Student: The target is the phosphocarrier protein NPr from Brenneria roseae: MLKEKITVRNKNGLHARPATILAKLSRRYQSKIELVYKDKIIKVKGIVGILSAGISGGSTLEVVCDGDDEQDAMCEIKALFASGFGEE

The starting binder is a nanobody, numbered sequentially along its chain rather than by an antibody scheme: QVQLVESGGGLVQAGGSLRLSCAASGYTDSIYVMGWFRQAPGKEREGVAAMFSRSGLTLYADSVKGRFTISRDKGKNTVYLQMDSLKPEDTATYYCAAVVVLSSGEVVEHWGQGTQVTVSS

Predicted complex (target, then binder):
Amino acid sequence: MLKEKITVRNKNGLHARPATILAKLSRRYQSKIELVYKDKIIKVKGIVGILSAGISGGSTLEVVCDGDDEQDAMCEIKALFASGFGEE
Amino acid sequence: QVQLVESGGGLVQAGGSLRLSCAASGYTDSIYVMGWFRQAPGKEREGVAAMFSRSGLTLYADSVKGRFTISRDKGKNTVYLQMDSLKPEDTATYYCAAVVVLSSGEVVEHWGQGTQVTVSS
């Protein structure tokens, strides 16, 4: 199990487009992938949980990956957040 | 360190095609995303296309969907941007970018020097 803190660089937060991208990336992995935001645990393989969380730009959150492919999952998720989901 | 070298830019007439290449060297096993950004004079830099090395996921800006295709060679060290049906508004400097995740867990972005694409009417 891996846990990493990350910052949401997108000024509009995890709205529909970045939420869809995160869900698509996460579905490529067998690991359980969750976000922890304001003490809420959010499953990211579906977009509904991400959108419902109201994650704002500039927020800090924790990514949790647990499974056989957890290292690659964590690294690609970190890379996705660092890229700002192609939004600036 | 990762180094990125772009090539394939140039002048082309509207409706034409170009293929950009970005060759990566250095610690390439730590690259998790490679992609393309562009910047026209007086405008903000915008993302164009990206490819995730492990999952194979590709992303495109809405303005280029259906016209541009990102791909990679078998070694995963070179990515290509095939640009078809080019329009004058595609005129920009195109930058290759890579996102590296180091063994320490640190995330680092690397950028190429850029290659000019000019689309004339």
């Amino acid at each position: 199990m891996l846990k990493e803190k990350i910052t949401v660089r997108n000024k509009n937060g995890l709205h529909a487009r970045p939420a869809t991208i995160l869900a698509k990336l996460s579905r490529r992995y067998q690991s359980k992938i969750e976000l922890v935001y304001k003490d809420k645990i959010i499953k990211v393989k579906g977009i509904v949980g991400i959108l419902s969380a109201g994650i704002s730009g500039g927020s800090t959150l924790e990514v949790v990956c647990d499974g056989d492919d957890e290292q690659d999952a964590m690294c690609e998720i970190k890379a996705l957040f660092a890229s700002g989901f192609g939004e600036e | 360190q990762v180094q990125l070298v772009e090539s394939g830019g140039g002048l082309v007439q509207a409706g034409g095609s170009l293929r950009l290449s970005c060759a990566a060297s250095g610690y390439t096993d730590s690259i998790y995303v490679m992609g393309w950004f562009r910047q026209a004079p007086g405008k903000e830099r915008e993302g164009v296309a990206a490819m995730f090395s492990r999952s194979g996921l590709t992303l495109y800006a809405d303005s280029v969907k259906g016209r541009f295709t990102i791909s990679r060679d078998k070694g995963k060290n070179t990515v290509y941007l095939q640009m078809d049906s080019l329009k004058p508004e595609d005129t920009a400097t195109y930058y290759c970018a890579a996102v590296v995740v180091l063994s320490s867990g640190e995330v680092v972005e690397h950028w190429g020097q850029g290659t000019q694409v000019t689309v004339s009417s």

Where does it sit?

Tutor: Mainly on a helical face of NPr. The binder's CDR2 loop meets target residues I21, L25, R28, Y29, D72, E76 and L80. CDR1 lies against C75 and E76, while CDR3 reaches C75, K78, A79, A82 and the loop residue R9. All structures and outcomes here are computed predictions, with nothing measured in a lab.

Student: Each candidate is made from the running best and compared with it. What does S55M do to the starting design?

Tutor: S55, in CDR2, rests against target R28 and Y29. Its backbone hydrogen-bonds to R28 and E76, and its hydroxyl to E76. With methionine the candidate ranks far lower, and no reliable pose emerges. A long side chain without a hydroxyl probably fits this polar spot poorly.

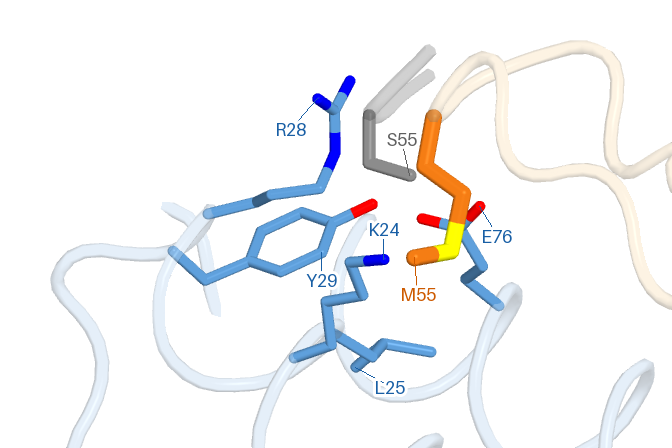
S55M near target R28, Y29 and E76, with the old side chain gray, the new one orange and target residues blue. In every panel, a dashed line is a polar contact in that particular model; only those that persist from model to model count as bonds in the text.

Student: What about F52N, in the same loop?

Tutor: F52 lies against target L25, E76 and L80. Asparagine is expected to reduce affinity sharply. The binder's placement becomes uncertain, plausibly because a small amide cannot cover the two leucines as a phenyl ring does.

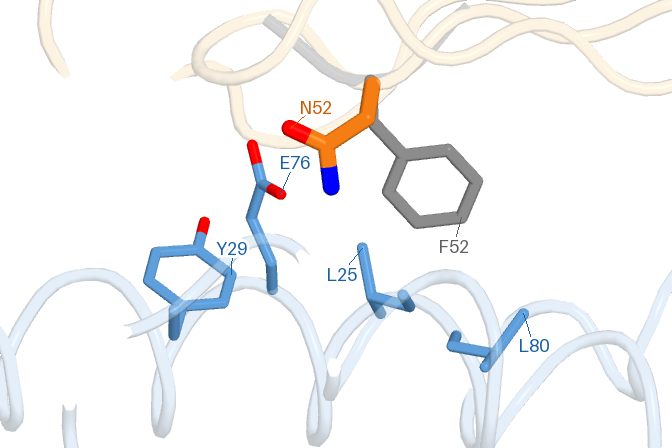
F52N laid onto the earlier pose, beside target L25, E76 and L80.

Student: And L57T?

Tutor: L57, also in CDR2, touches target L25 and R28. This candidate ranks far lower and has no dependable pose. Threonine may be too short and polar to cover L25 and the carbon stem of R28.

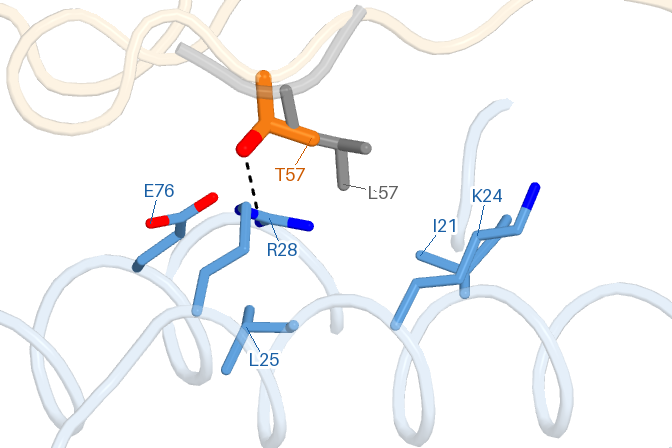
L57T with target I21, K24, L25 and R28.

Student: How does V33L + L57F fare?

Tutor: V33, in CDR1, only grazes target A79, and L57 has the contacts just described. The pair ranks far higher and becomes the running best. L33 settles against A79, while F57 keeps L25 and R28 and adds K24. The binder's framework residue G47 also gains a backbone-to-backbone hydrogen bond with target G86. Larger nonpolar side chains seem to fill the interface better, though neither edit can be credited alone.

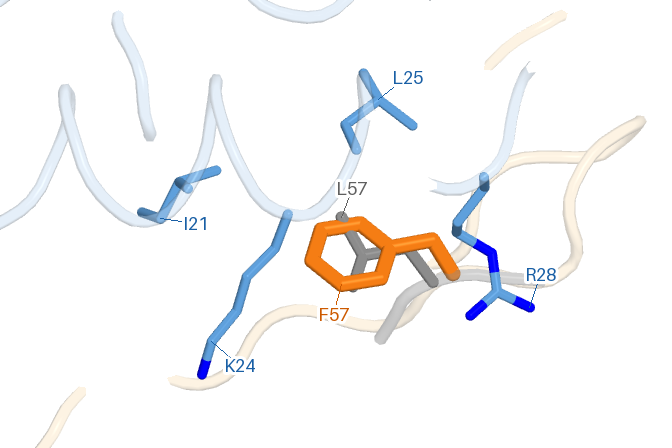
L57F with target I21, K24, L25 and R28.

Student: With those two carried forward, what happens with G105D?

Tutor: G105, in CDR3, makes a backbone hydrogen bond to target K78. Predicted affinity drops steeply with aspartate. That bond is gone, as is the one from binder G47 to target G86, and D105 sits close to target E4. Repulsion between the two negative charges is a likely cause.

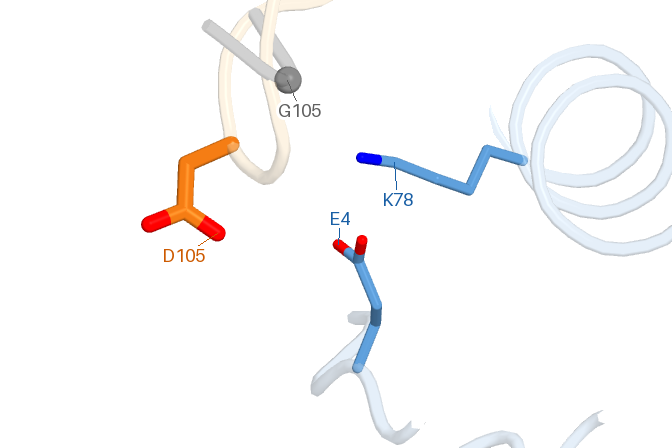
G105D near target E4 and K78, with the old binder laid onto the new pose.

Student: Back in CDR2, what about S53H?

Tutor: S53 hydrogen-bonds through its backbone to target E76. Histidine ranks far lower, leaving no trustworthy pose. A backbone bond does not itself require serine, so the contacts don't explain this, although the ring might crowd the loop.

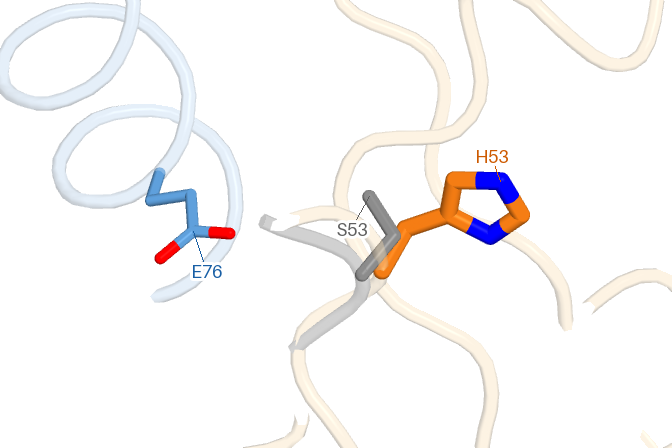
S53H laid onto the earlier pose, beside target E76.

Student: How about S55E?

Tutor: In the running best, S55 touches target R28 and hydrogen-bonds to both R28 and E76. Glutamate is expected to reduce affinity greatly, and the complex is no longer modelled with confidence. Although R28 offers an opposite charge, E76 could repel it. Since methionine also fares badly, size and the missing hydroxyl may be the shared problem.

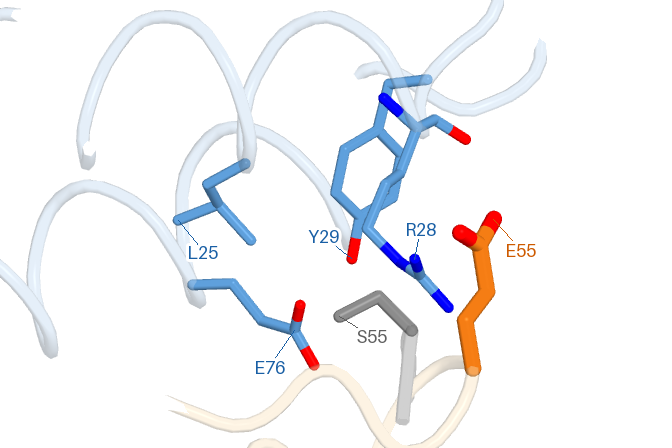
S55E laid onto the earlier pose, near target R28, Y29 and E76.

Student: What does F52N do now that L33 and F57 are present?

Tutor: F52 still contacts target L25, E76 and L80. Again the candidate ranks far lower, without a settled pose. The added packing elsewhere apparently cannot make up for losing this ring.

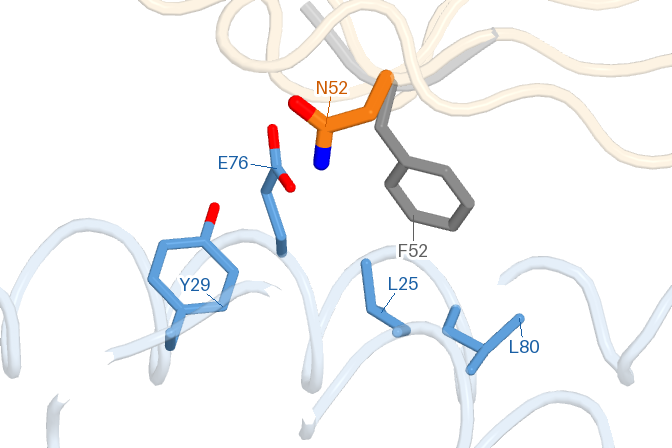
F52N overlaid on the earlier pose, with target L25, Y29, E76 and L80.

Student: And G105L?

Tutor: The glycine offers only its backbone bond to target K78. Leucine is expected to enhance affinity, and it joins the running best. L105 keeps that bond and lies against target E4 and M74. An uncharged side chain can presumably cover the methionine and the carbons of E4 without the repulsion that aspartate meets.

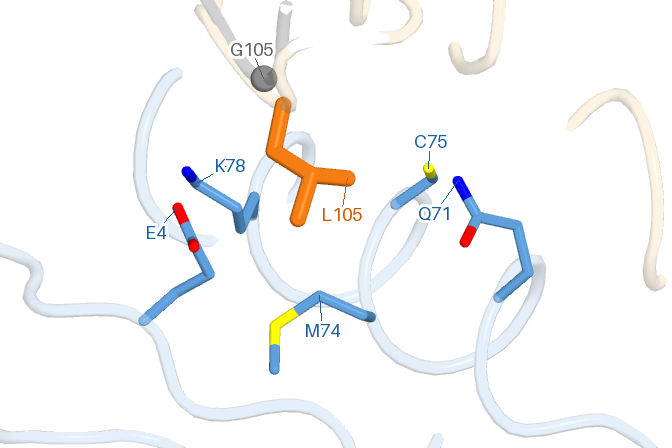
G105L with target E4, M74 and K78.

Student: Further along CDR3, what about E109V?

Tutor: E109 forms a salt bridge with target R9. The ranking is essentially unchanged, so the running best keeps glutamate. V109 loses the bridge and merely brushes target A82. The bridge appears to contribute little, as is common when water competes for charged groups.

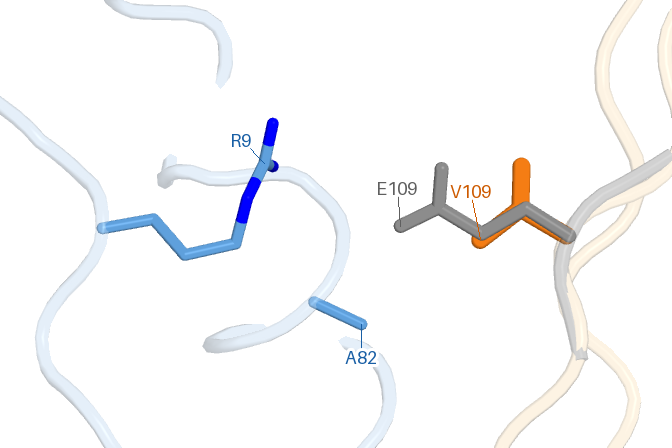
E109V with target R9 and A82.

Student: What comes of F52H?

Tutor: The phenylalanine sits against target L25, E76 and L80. Histidine ranks far lower and gives no clear binding arrangement. It is aromatic, but probably too small and polar for those leucines.

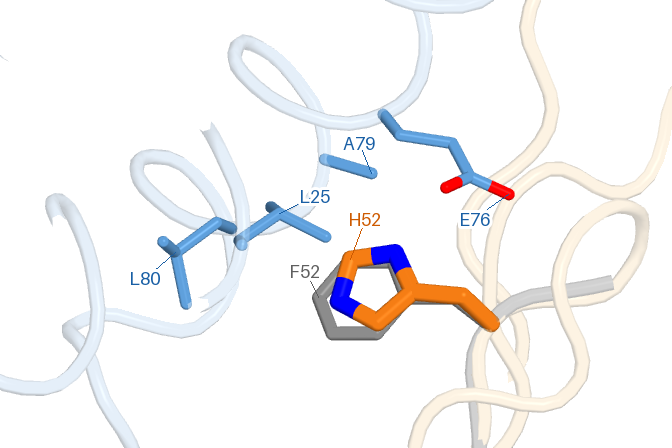
F52H laid onto the earlier pose, near target L25, E76, A79 and L80.

Student: And Y32S + L105V together?

Tutor: Y32, in CDR1, covers target C75 and E76, while L105 touches E4 and M74 and bonds to K78. A large reduction in affinity is predicted, and the pose is unreliable. Both edits shorten side chains and may remove packing, but their effects cannot be separated.

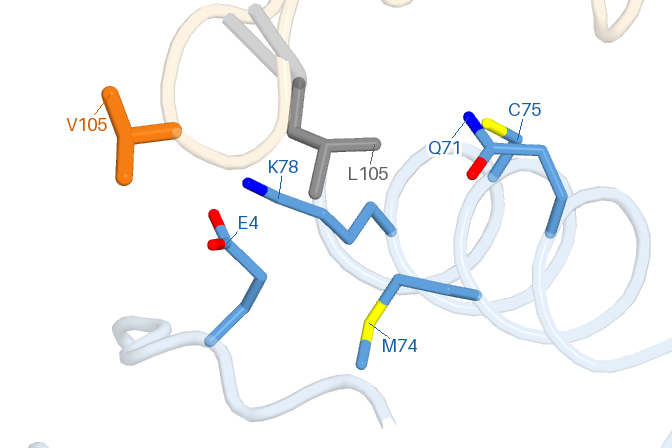
L105V laid onto the earlier pose, near target E4, M74 and K78.

Student: What does A50L do?

Tutor: A50, in CDR2, has no consistent contact with the target. Leucine ranks higher and is carried forward into the running best. L50 itself only skims target S83 and G86. Elsewhere, binder F52 gains contact with target A79, S55 with Y29 and F57 with I21, while binder F37 loses its contact with G86. The benefit may therefore be indirect, through a small shift in how CDR2 sits.

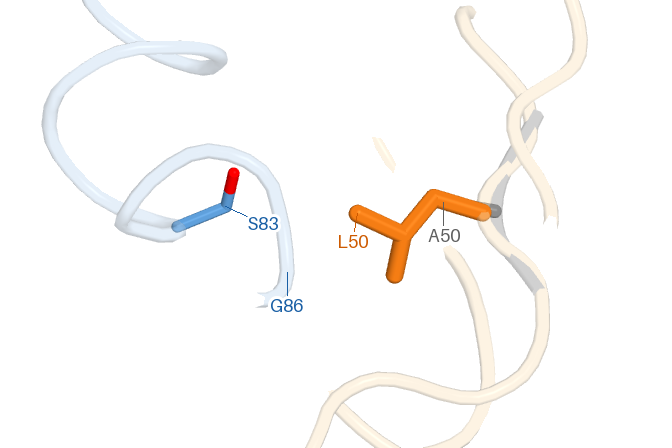
A50L with target S83 and G86.

Student: How does L33N compare with that design?

Tutor: L33 rests on target A79. The candidate ranks far lower, with no convincing placement on NPr. Asparagine is close to leucine in size, which suggests that nonpolar character matters opposite the alanine's methyl group.

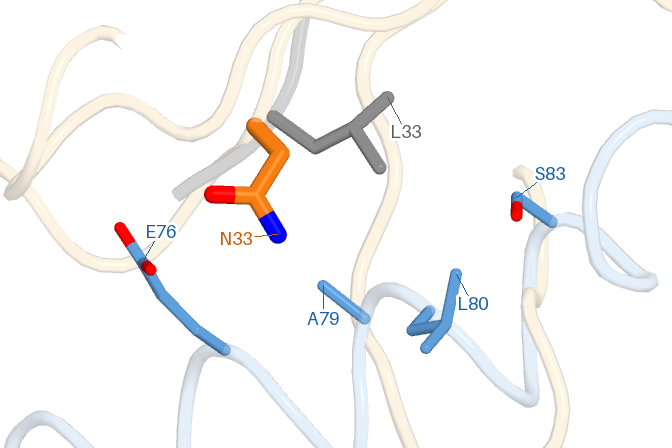
L33N laid onto the earlier pose, near target A79, L80 and S83.

Student: What about R54N?

Tutor: R54, in CDR2, lies along target D72 and E76, with a salt bridge to D72 and a backbone hydrogen bond to E76. Asparagine is expected to reduce affinity. N54 keeps the packing and backbone bond and adds a hydrogen bond to target Y29, but the salt bridge goes. Binder Y32 also loses its packing with E76, S53 its bond to E76, and S55 its contact with Y29. Arginine likely suits this acidic patch and helps seat its neighbours.

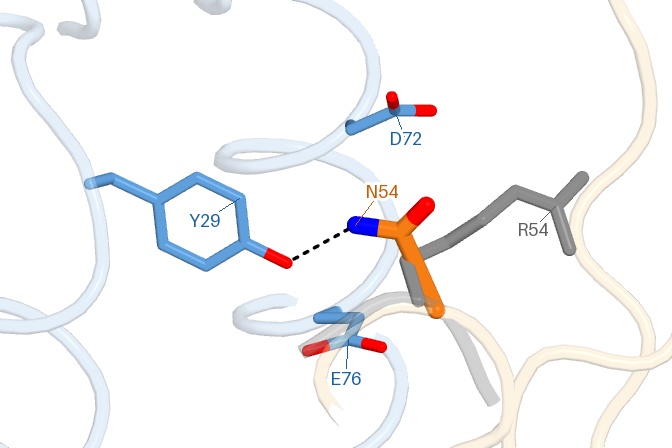
R54N with target Y29, D72 and E76.

Student: And F52R?

Tutor: F52 now contacts target E76, A79 and L80. Arginine ranks far lower, and no pose can be trusted. Even with E76 nearby, placing a charge against alanine and leucine is probably costly.

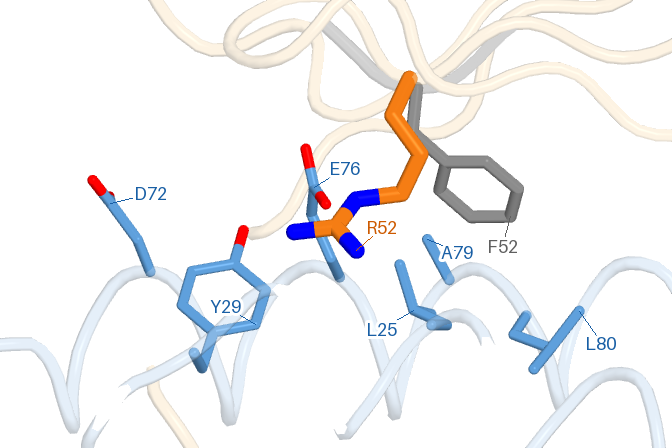
F52R laid onto the earlier pose, among target D72, E76, A79 and L80.

Student: What happens with F52Y?

Tutor: The starting point is the same ring against target E76, A79 and L80. Tyrosine is expected to reduce affinity sharply, and the binder's position is again in doubt. It adds only a hydroxyl, so the site may lack the room or a hydrogen-bond partner for one.

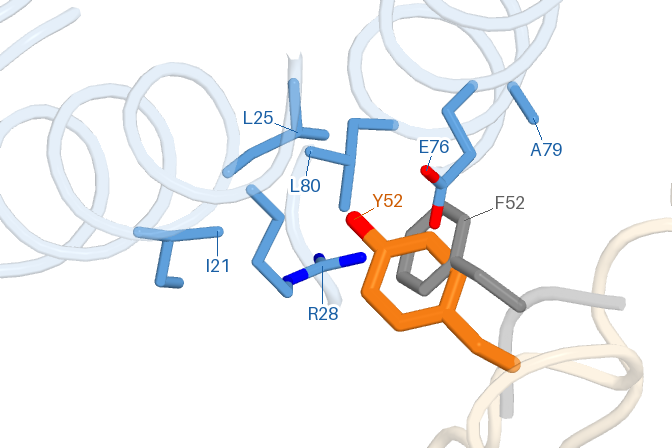
F52Y with target L25, E76, A79 and L80.

Student: How about F52W + L59S?

Tutor: Alongside those F52 contacts, L59 in CDR2 touches target I21 and F85. The pair ranks far lower and yields no firm pose. Tryptophan could be too bulky, and serine could leave a nonpolar patch uncovered. Either or both may be responsible.

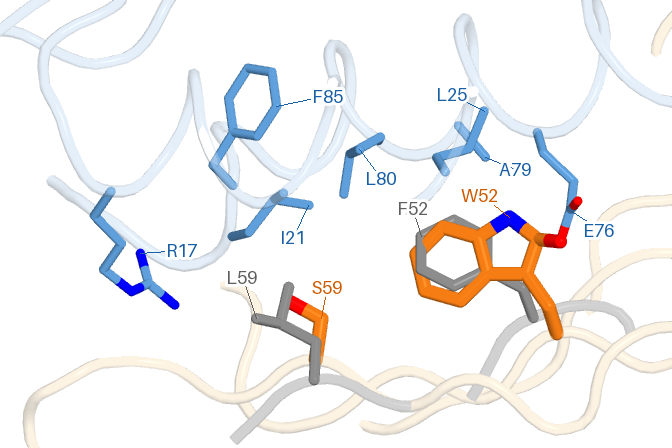
F52W + L59S with target I21, E76, A79, L80 and F85.

Student: And Y32M?

Tutor: Y32 spans target C75 and E76. With methionine, the candidate ranks far lower. M32 keeps only C75, and binder L59 loses its contact with target F85. The broad ring may steady the binder in a way that a flexible chain cannot, which would also fit the paired result involving serine.

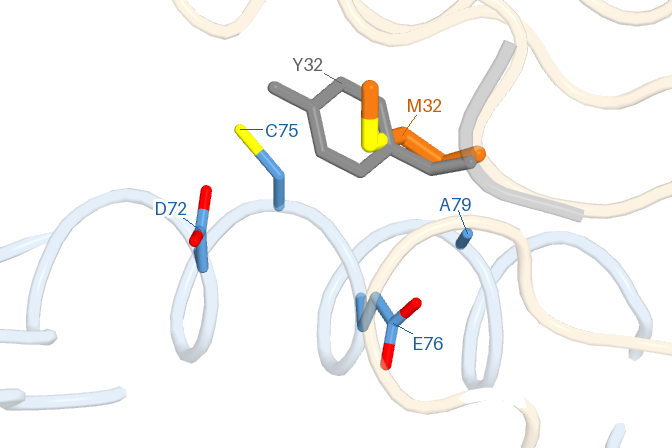
Y32M with target D72, C75, E76 and A79.

Student: Which design is best overall?

Tutor: The one carrying V33L + A50L + L57F + G105L: QVQLVESGGGLVQAGGSLRLSCAASGYTDSIYLMGWFRQAPGKEREGVALMFSRSGFTLYADSVKGRFTISRDKGKNTVYLQMDSLKPEDTATYYCAAVVVLSSLEVVEHWGQGTQVTVSS

It ranks far higher than the start, and its interface is predicted with confidence. The framework takes part too: binder E44 forms a salt bridge with target K11 and touches E88, while the backbones of binder G47 and Y60 hydrogen-bond to target G86 and R17, respectively.

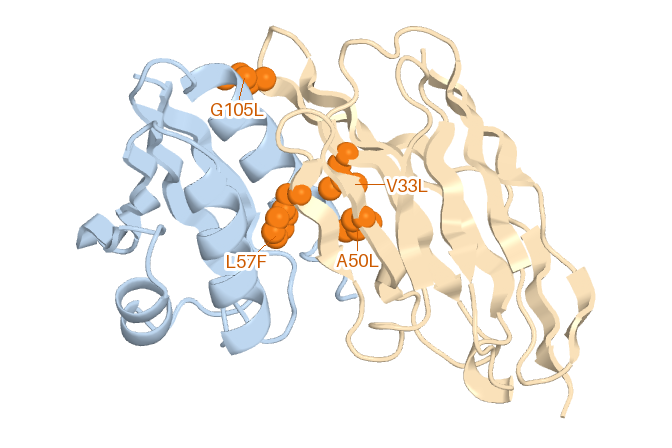
The whole final complex, with the target pale blue, the binder pale orange and the side chains that differ from the start as orange spheres.

Student: So what does this target want from a binder?

Tutor: The predictions favor a closely fitted CDR2 around target E76 and the nonpolar surface beside it. On the binder, that means phenylalanine at 52 against A79 and L80, small serines at 53 and 55 bonding to E76, and arginine at 54 paired with D72. From CDR1, they favor tyrosine at 32 over C75 and E76.

Around that core, they favor fuller nonpolar side chains: leucine at 33 together with phenylalanine at 57, leucine at 50, and leucine at 105 against target E4 and M74. The salt bridge from binder E109 appears dispensable.

They disfavor polar or charged replacements at 52, even tyrosine, and larger side chains at 53 or 55. The other things to avoid are small polar residues at 33 or 57, losing the ring at 32 or the positive charge at 54, and a negative charge at 105 beside the target's E4.